Side-chain preferences of a minibinder against a MoaD/ThiS family protein

The target, a MoaD/ThiS family protein from Candidatus Yanofskybacteria, had this sequence, which may represent one domain: METEKPKDRNPSTKELEHTVTIGGKPEKVSLEPGARLSDLLKKFLKTHPGLNLAGHSILLNSRLINHHEGELKENPILVQPSTVTIAPRLSGG

The starting design was a 67-residue minibinder: SKAIKLRIIRKLQKYFGKDKKFRARVEEAKASDEDYTEYEWAQMFYAFFYNNNYGITKSEFMSILRQ

The two are predicted to dock like this:
Amino acid sequence: METEKPKDRNPSTKELEHTVTIGGKPEKVSLEPGARLSDLLKKFLKTHPGLNLAGHSILLNSRLINHHEGELKENPILVQPSTVTIAPRLSGG
Amino acid sequence: SKAIKLRIIRKLQKYFGKDKKFRARVEEAKASDEDYTEYEWAQMFYAFFYNNNYGITKSEFMSILRQ
């Protein structure tokens, strides 16, 4: 009759499914519409606590997003399912 | 300028010019209006190789660009 552990999600908000890839391993991350790139990265980092964005480059849909120690210089709203790729910086920059 | 990205592309093509994924990335870069610095273009191509598992290290990648 009743479920022991209801996992009720509020379906009134459509989530967008984004992909974050590092080391050639894509991982899907879902967020509500209107979330920003920073929200996507924050959610991704919760499951990757050893990852320090300061030493990495970030691409959004193949476009380089500049940041200073993880603080984004651009922080767009993700209006469509987006692809983010993360790779080590070439130099100490 | 377009000269910067074309110089980087030419150096990488010596090693990856027949690879279909790399050729597609090159066409995408050529179509881009982004005014990236040399470092930023290099970083974009390194990110491509890194995340497509080409097995190239940063040292090897930079060595190609220094040629």
């Amino acid at each position: 009759m009743e479920t022991e552990k209801p996992k009720d999600r509020n379906p009134s908000t459509k989530e967008l499914e984004h992909t974050v890839t590092i080391g050639g391993k894509p991982e899907k991350v879902s967020l509500e519409p209107g979330a920003r790139l920073s929200d996507l990265l924050k959610k991704f980092l919760k499951t990757h606590p050893g990852l320090n964005l300061a030493g990495h480059s970030i691409l959004l849909n193949s476009r380089l997003i500049n940041h200073h120690e993880g603080e984004l210089k651009e922080n767009p709203i993700l209006v469509q399912p987006s692809t983010v790729t993360i790779a080590p910086r070439l130099s100490g920059g | 300028s377009k000269a910067i990205k074309l110089r980087i592309i030419r150096k990488l093509q010596k090693y990856f010019g027949k690879d279909k994924k790399f050729r597609a990335r090159v066409e995408e870069a050529k179509a881009s209006d982004e005014d990236y610095t040399e470092y930023e273009w290099a970083q974009m191509f390194y990110a491509f190789f890194y995340n497509n598992n080409y097995g190239i290290t940063k040292s090897e990648f930079m060595s190609i660009l220094r040629q």

The site comprised the target's strand residues T21, I22, S57, L59 and T85 to P88, and its loop residues G23, G24, S62 to L64, N66, R89 and L90. The binder lay against it mainly through helix 3, with a preceding loop beside the target's R63 and L64 and with helix 4 against L90. All structures and binding effects described here were computed, not measured. Each mutant was made from the best design so far, called the incumbent, and compared with it. Edits always refer to binder residues.

For E34K, the predicted outcome was a gain over the starting design. The loop glutamate had packed against the target's R63, and lysine put a like charge beside that arginine, which hardly explained an improvement. The benefit may have come from elsewhere: the binder's R25 and Y39 gained hydrogen bonds to the target backbone at S62 and S91, and its A47 settled against L59. This mutant became the incumbent.

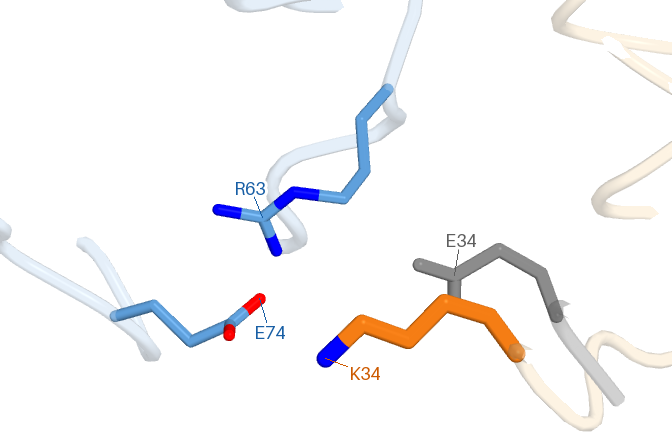
E34K near the target's R63 and E74, with the old side chain in gray, the new one in orange and target residues in blue. Throughout, dashed lines are the polar contacts of just the one model drawn; only those that persist from model to model count as bonds in the text.

Y50E was flagged as a possible loss of affinity in the predictions. The helix 3 tyrosine had covered the target's I22, G23, A87 and P88, whereas glutamate reached only P88, and several contacts elsewhere lapsed. A smaller, charged side chain was probably a poor cover for this largely nonpolar patch.

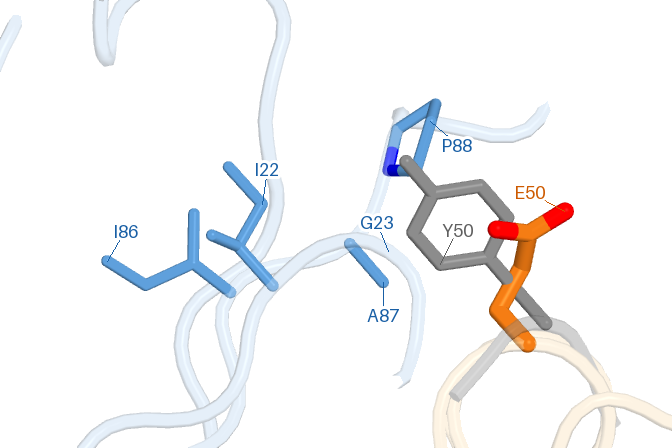
Y50E with the target's I22, G23, I86, A87 and P88.

With N53Q, predicted affinity worsened sharply. The loop asparagine had only grazed the target's G23 and G24, while the longer glutamine hydrogen-bonded to the G23 backbone and rested on G24. The binder's R25 lost its bond to the target's S62, but the contacts gave no clear reason for so large a decline.

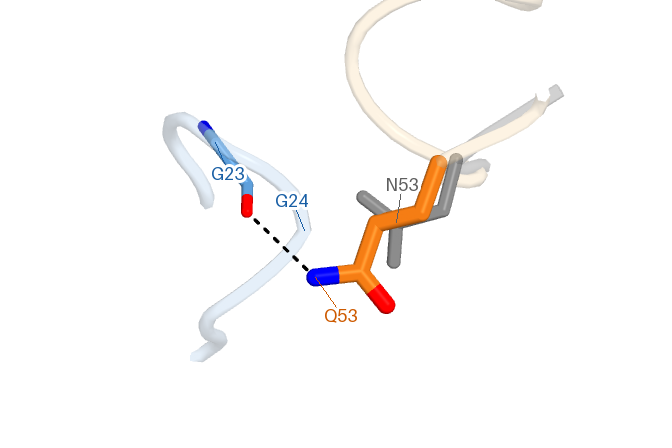
N53Q beside the target's G23 and G24.

Relative to the incumbent, E40M made the modelled interaction much weaker. Methionine preserved the packing of this helix 3 position on the target's L64 but could not reproduce the glutamate's hydrogen bond to N66. The position seemed to favor a polar tip, although that bond alone may not have accounted for the difference.

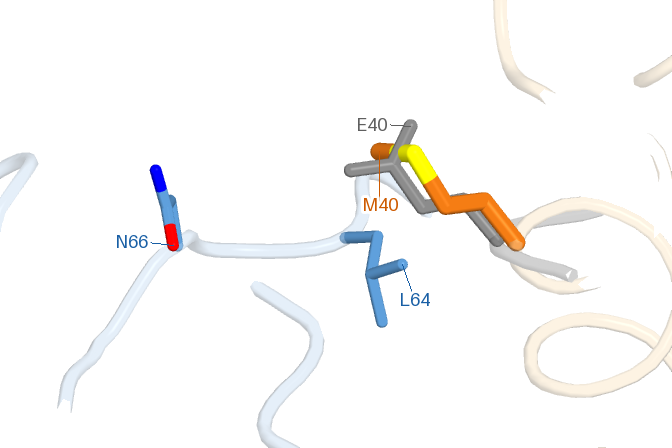
E40M with the target's L64 and N66.

The mutant containing M44Y was predicted to bind more tightly. In helix 3, methionine had packed on the target's L59, R63 and L64, whereas tyrosine lay against S62. Hydrogen bonds from the binder's R25, Y39 and E40 disappeared, so the contacts did not explain the gain, and the loss at E40 suggested that its bond to N66 was dispensable. M44Y joined E34K in the incumbent.

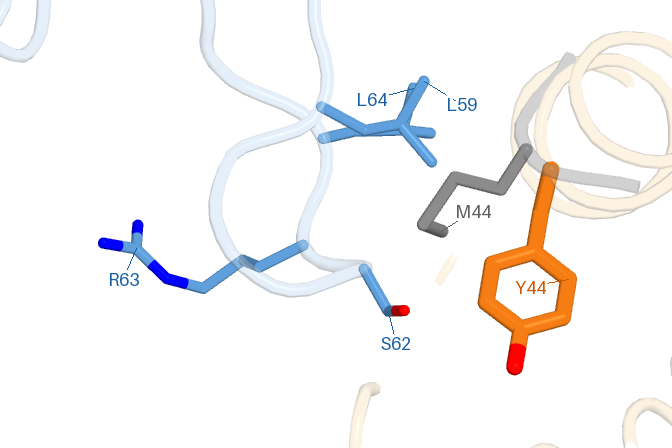
M44Y among the target's L59, S62, R63 and L64.

For Q43I, computed binding was far lower, and the mutant could not be placed on the target with confidence. From helix 3, the glutamine had packed on the target's S57 and R89 and hydrogen-bonded to S57 and the backbone of P88 and L90. Isoleucine has no polar group to offer these partners, so the edit probably removed an anchor.

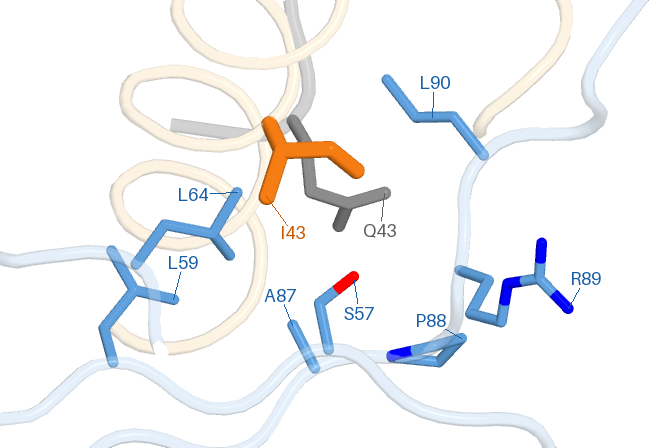
Q43I with the target's S57, L59, L64 and A87 to L90.

The predicted outcome for N53D was a loss against the incumbent. Aspartate, like asparagine, only skimmed the target's G23 and G24, and the binder's A47 gained packing on L59. These contacts left the result unexplained, though a negative charge near backbone carbonyls may have been unfavorable.

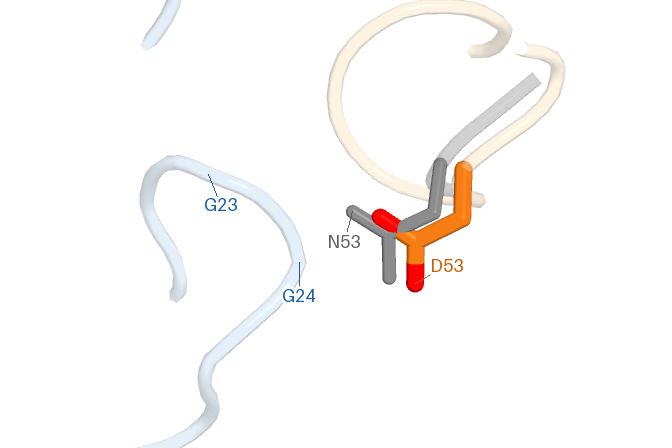
N53D beside the target's G23 and G24.

The predictions flagged E28R as a possible large loss of affinity. The helix 2 glutamate had hydrogen-bonded to the target's S62, which arginine scarcely reached. The edit also put a longer, positive side chain near the loop carrying the target's R63, so the bond, the bulk or the charge could have been responsible.

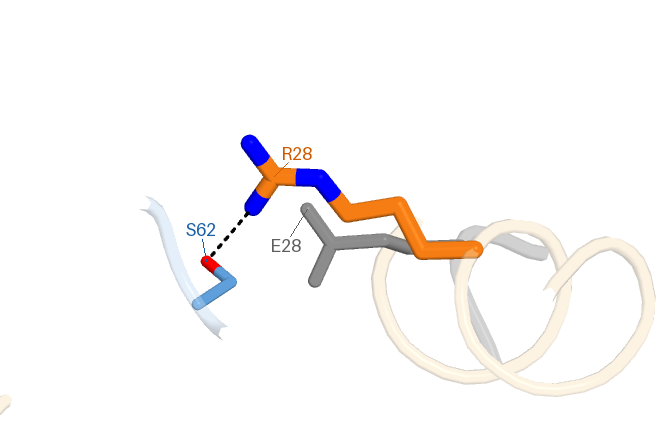
E28R near the target's S62.

When K34E, Y39E and F49L were made together, predicted affinity improved. Restoring glutamate at 34 removed the like charge beside the target's R63 while keeping the packing there. In helix 3, position 39 gave up its contact with the target's L90, and position 49 had no lasting target contact before or after. The binder's N51 also gained packing on I22. Relief of repulsion was plausible, but E34K had earlier been favored, and no edit could be credited individually. The new incumbent differed from the start by Y39E, M44Y and F49L.

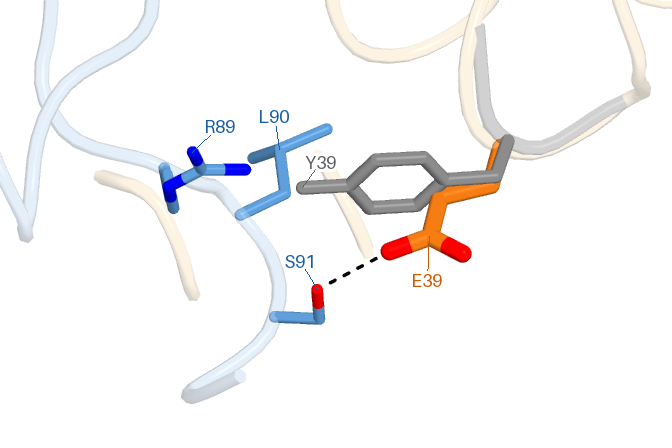
Y39E near the target's R89, L90 and S91.

N51H left the modelled interaction much weaker than the incumbent's. The helix 3 asparagine had packed on the target's T21 and I22 and hydrogen-bonded to the backbone of G23, G24 and I86. Histidine lay against T21 and T85 with none of those bonds, suggesting that its ring could not stand in for a compact amide.

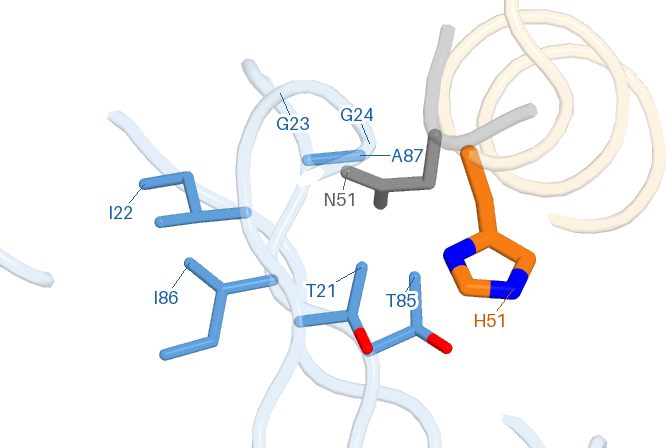
N51H with the target's T21 to G24 and T85 to A87.

The mutant carrying R25S, E34Q and N51K was predicted to bind far more loosely. Serine in helix 2 lost the arginine's hydrogen bond to the target's S62, while glutamine at 34 still packed on R63. Lysine at 51 lay on T21 and T85, and a bond between its backbone and that of G24 replaced the asparagine's network. That disruption was a likely contributor, though its share could not be separated.

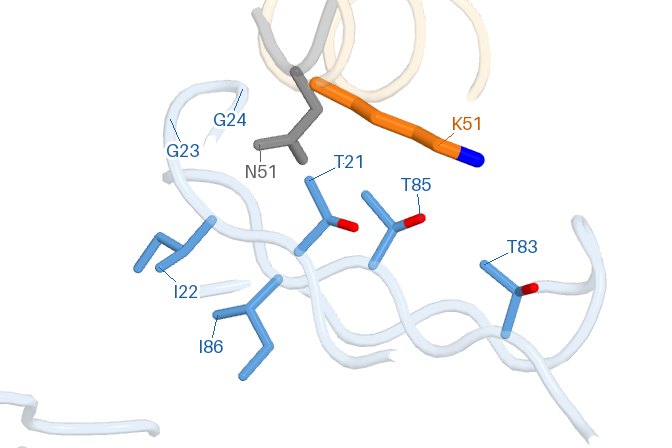
N51K with the target's T21 to G24, T83, T85 and I86.

For N51D, computed binding was lower. Aspartate retained hydrogen bonds to the target backbone at G23 and G24 and added one to T21, but lost the bond to I86 and the packing on I22. Its similar shape may explain why it fared less poorly than histidine, while its charge and lack of a side-chain donor may explain why it fell short of asparagine.

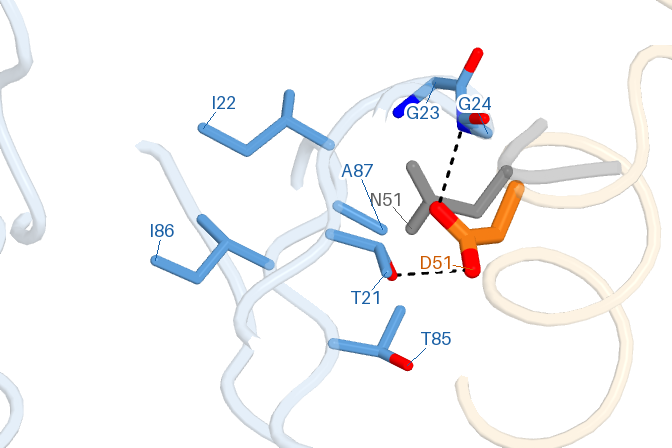
N51D with the target's T21 to G24 and T85 to A87.

The predicted outcome for R25I, A47N and N53Q together was a loss. Isoleucine at 25 gave up the bond to the target's S62, and glutamine at 53 again engaged G23 and G24. In helix 3, A47 had hardly met the target, whereas asparagine hydrogen-bonded to S57 and T85 and packed on L59, T85 and A87. Since N53Q had been unfavorable alone in an earlier incumbent, the value of A47N remained unknown.

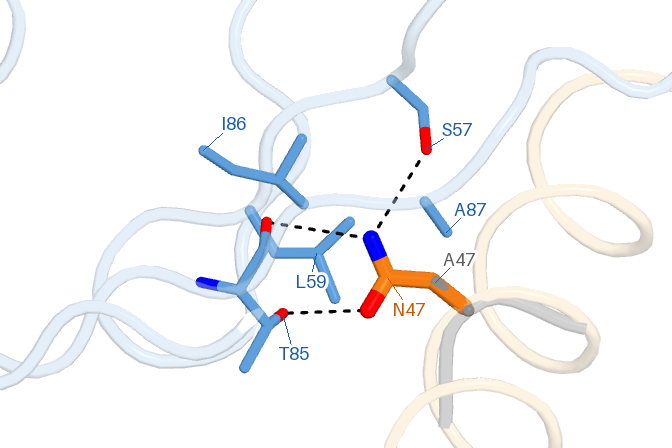
A47N among the target's S57, L59, T85, I86 and A87.

E28Q was flagged as making little or no difference to predicted affinity, and the incumbent was retained. Glutamine, like arginine before it, lost the hydrogen bond to the target's S62 and made only glancing contact. The earlier penalty for arginine therefore seemed more likely to reflect its charge or size than the missing bond.

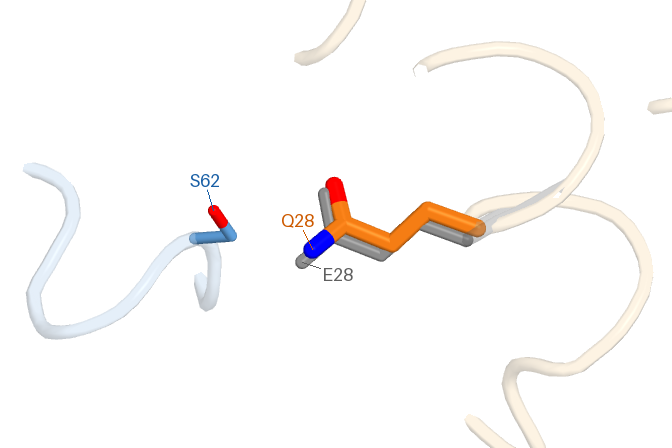
E28Q near the target's S62.

With N51T, predicted affinity worsened greatly. Threonine packed on the target's T21 and T85 but formed none of the asparagine's backbone hydrogen bonds, and the binder's Y50 lost contact with I22. Being small and polar was apparently insufficient without the reach and geometry of the amide.

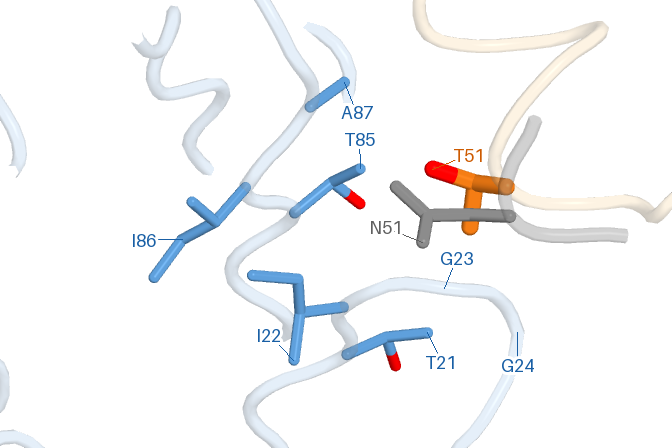
N51T with the target's T21 to G24 and T85 to A87.

Together, Y36F, Q43L and N51I made the modelled interaction far weaker, and no reliable bound arrangement emerged. The loop tyrosine had packed on the target's L64 and hydrogen-bonded to its backbone, and phenylalanine lacks its hydroxyl. The other edits replaced the amides at 43 and 51 with hydrocarbon. This combined loss of polar groups was the probable cause, with no edit isolated.

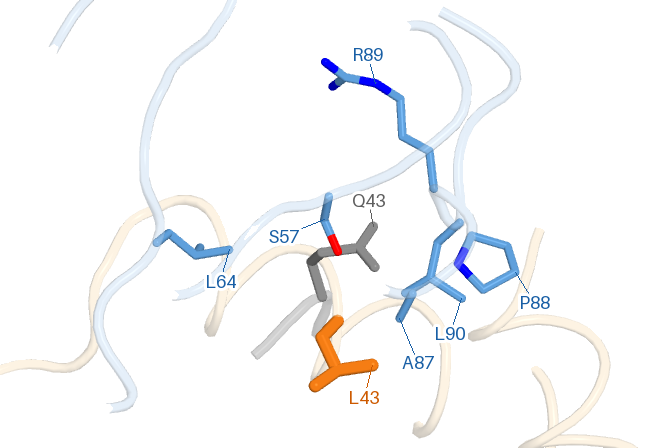
Q43L laid onto the incumbent's pose, with the target's S57, L64 and A87 to L90.

The mutant containing Y44H was predicted to bind much more loosely. In this incumbent the tyrosine only brushed the target's L59 and S62, as did histidine, so direct contacts did not explain the result. The binder's R25 and E28 both lost their bonds to S62, and N51 left I22, suggesting that the larger ring helped to position the binder indirectly.

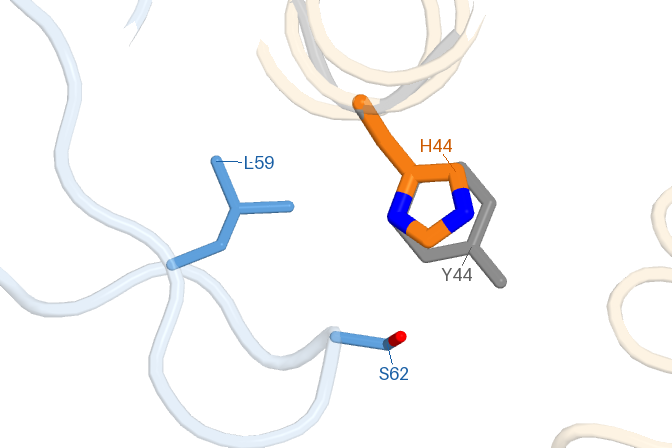
Y44H near the target's L59 and S62.

For Y50K, computed binding was far lower, and the model found no convincing placement. A flexible, charged lysine replaced the ring that had covered the target's I22, G23, A87 and P88. Taken with Y50E, this suggested that the patch suited a broad, uncharged surface better than a charge of either sign.

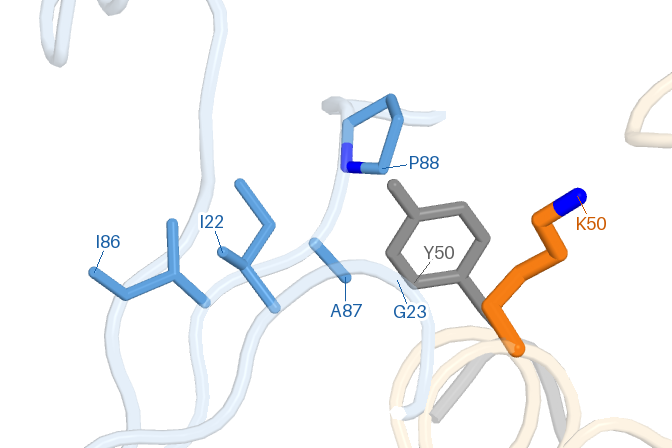
Y50K laid onto the incumbent's pose, with the target's I22, G23, I86, A87 and P88.

The best design overall carried Y39E, M44Y and F49L, with position 34 returned to glutamate. It was predicted to bind far better than the start, with a confidently modelled interface, and had this sequence: SKAIKLRIIRKLQKYFGKDKKFRARVEEAKASDEDYTEEEWAQYFYAFLYNNNYGITKSEFMSILRQ

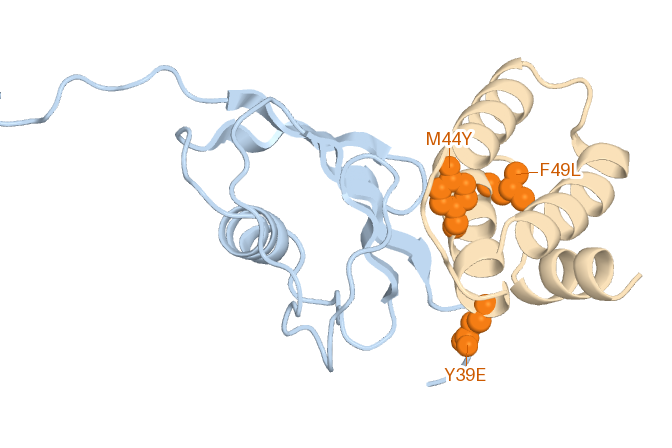
The final complex, with the target in pale blue, the binder in pale orange and side chains that differ from the start as orange spheres.

The predictions favored a binder whose helix 3 met the target with well-placed amides and aromatic rings. They called for glutamine at 43 to bond with the target's S57 and the backbone of P88 and L90, asparagine at 51 for the backbone of G23, G24 and I86, and tyrosine at 50 to cover I22, G23, A87 and P88. They preferred tyrosine to methionine or histidine at 44, glutamate to methionine at 40, and asparagine to glutamine or aspartate at 53, while 28 accepted glutamate or glutamine. The binder's Y36 on the target's L64, and its Y46, K58, F61 and M62 around L90, completed the interface but were never tested alone. The predictions argued against hydrocarbon at 43, charge at 50, arginine at 28 and every replacement tried at 51, and against treating an added hydrogen bond as evidence of a better design.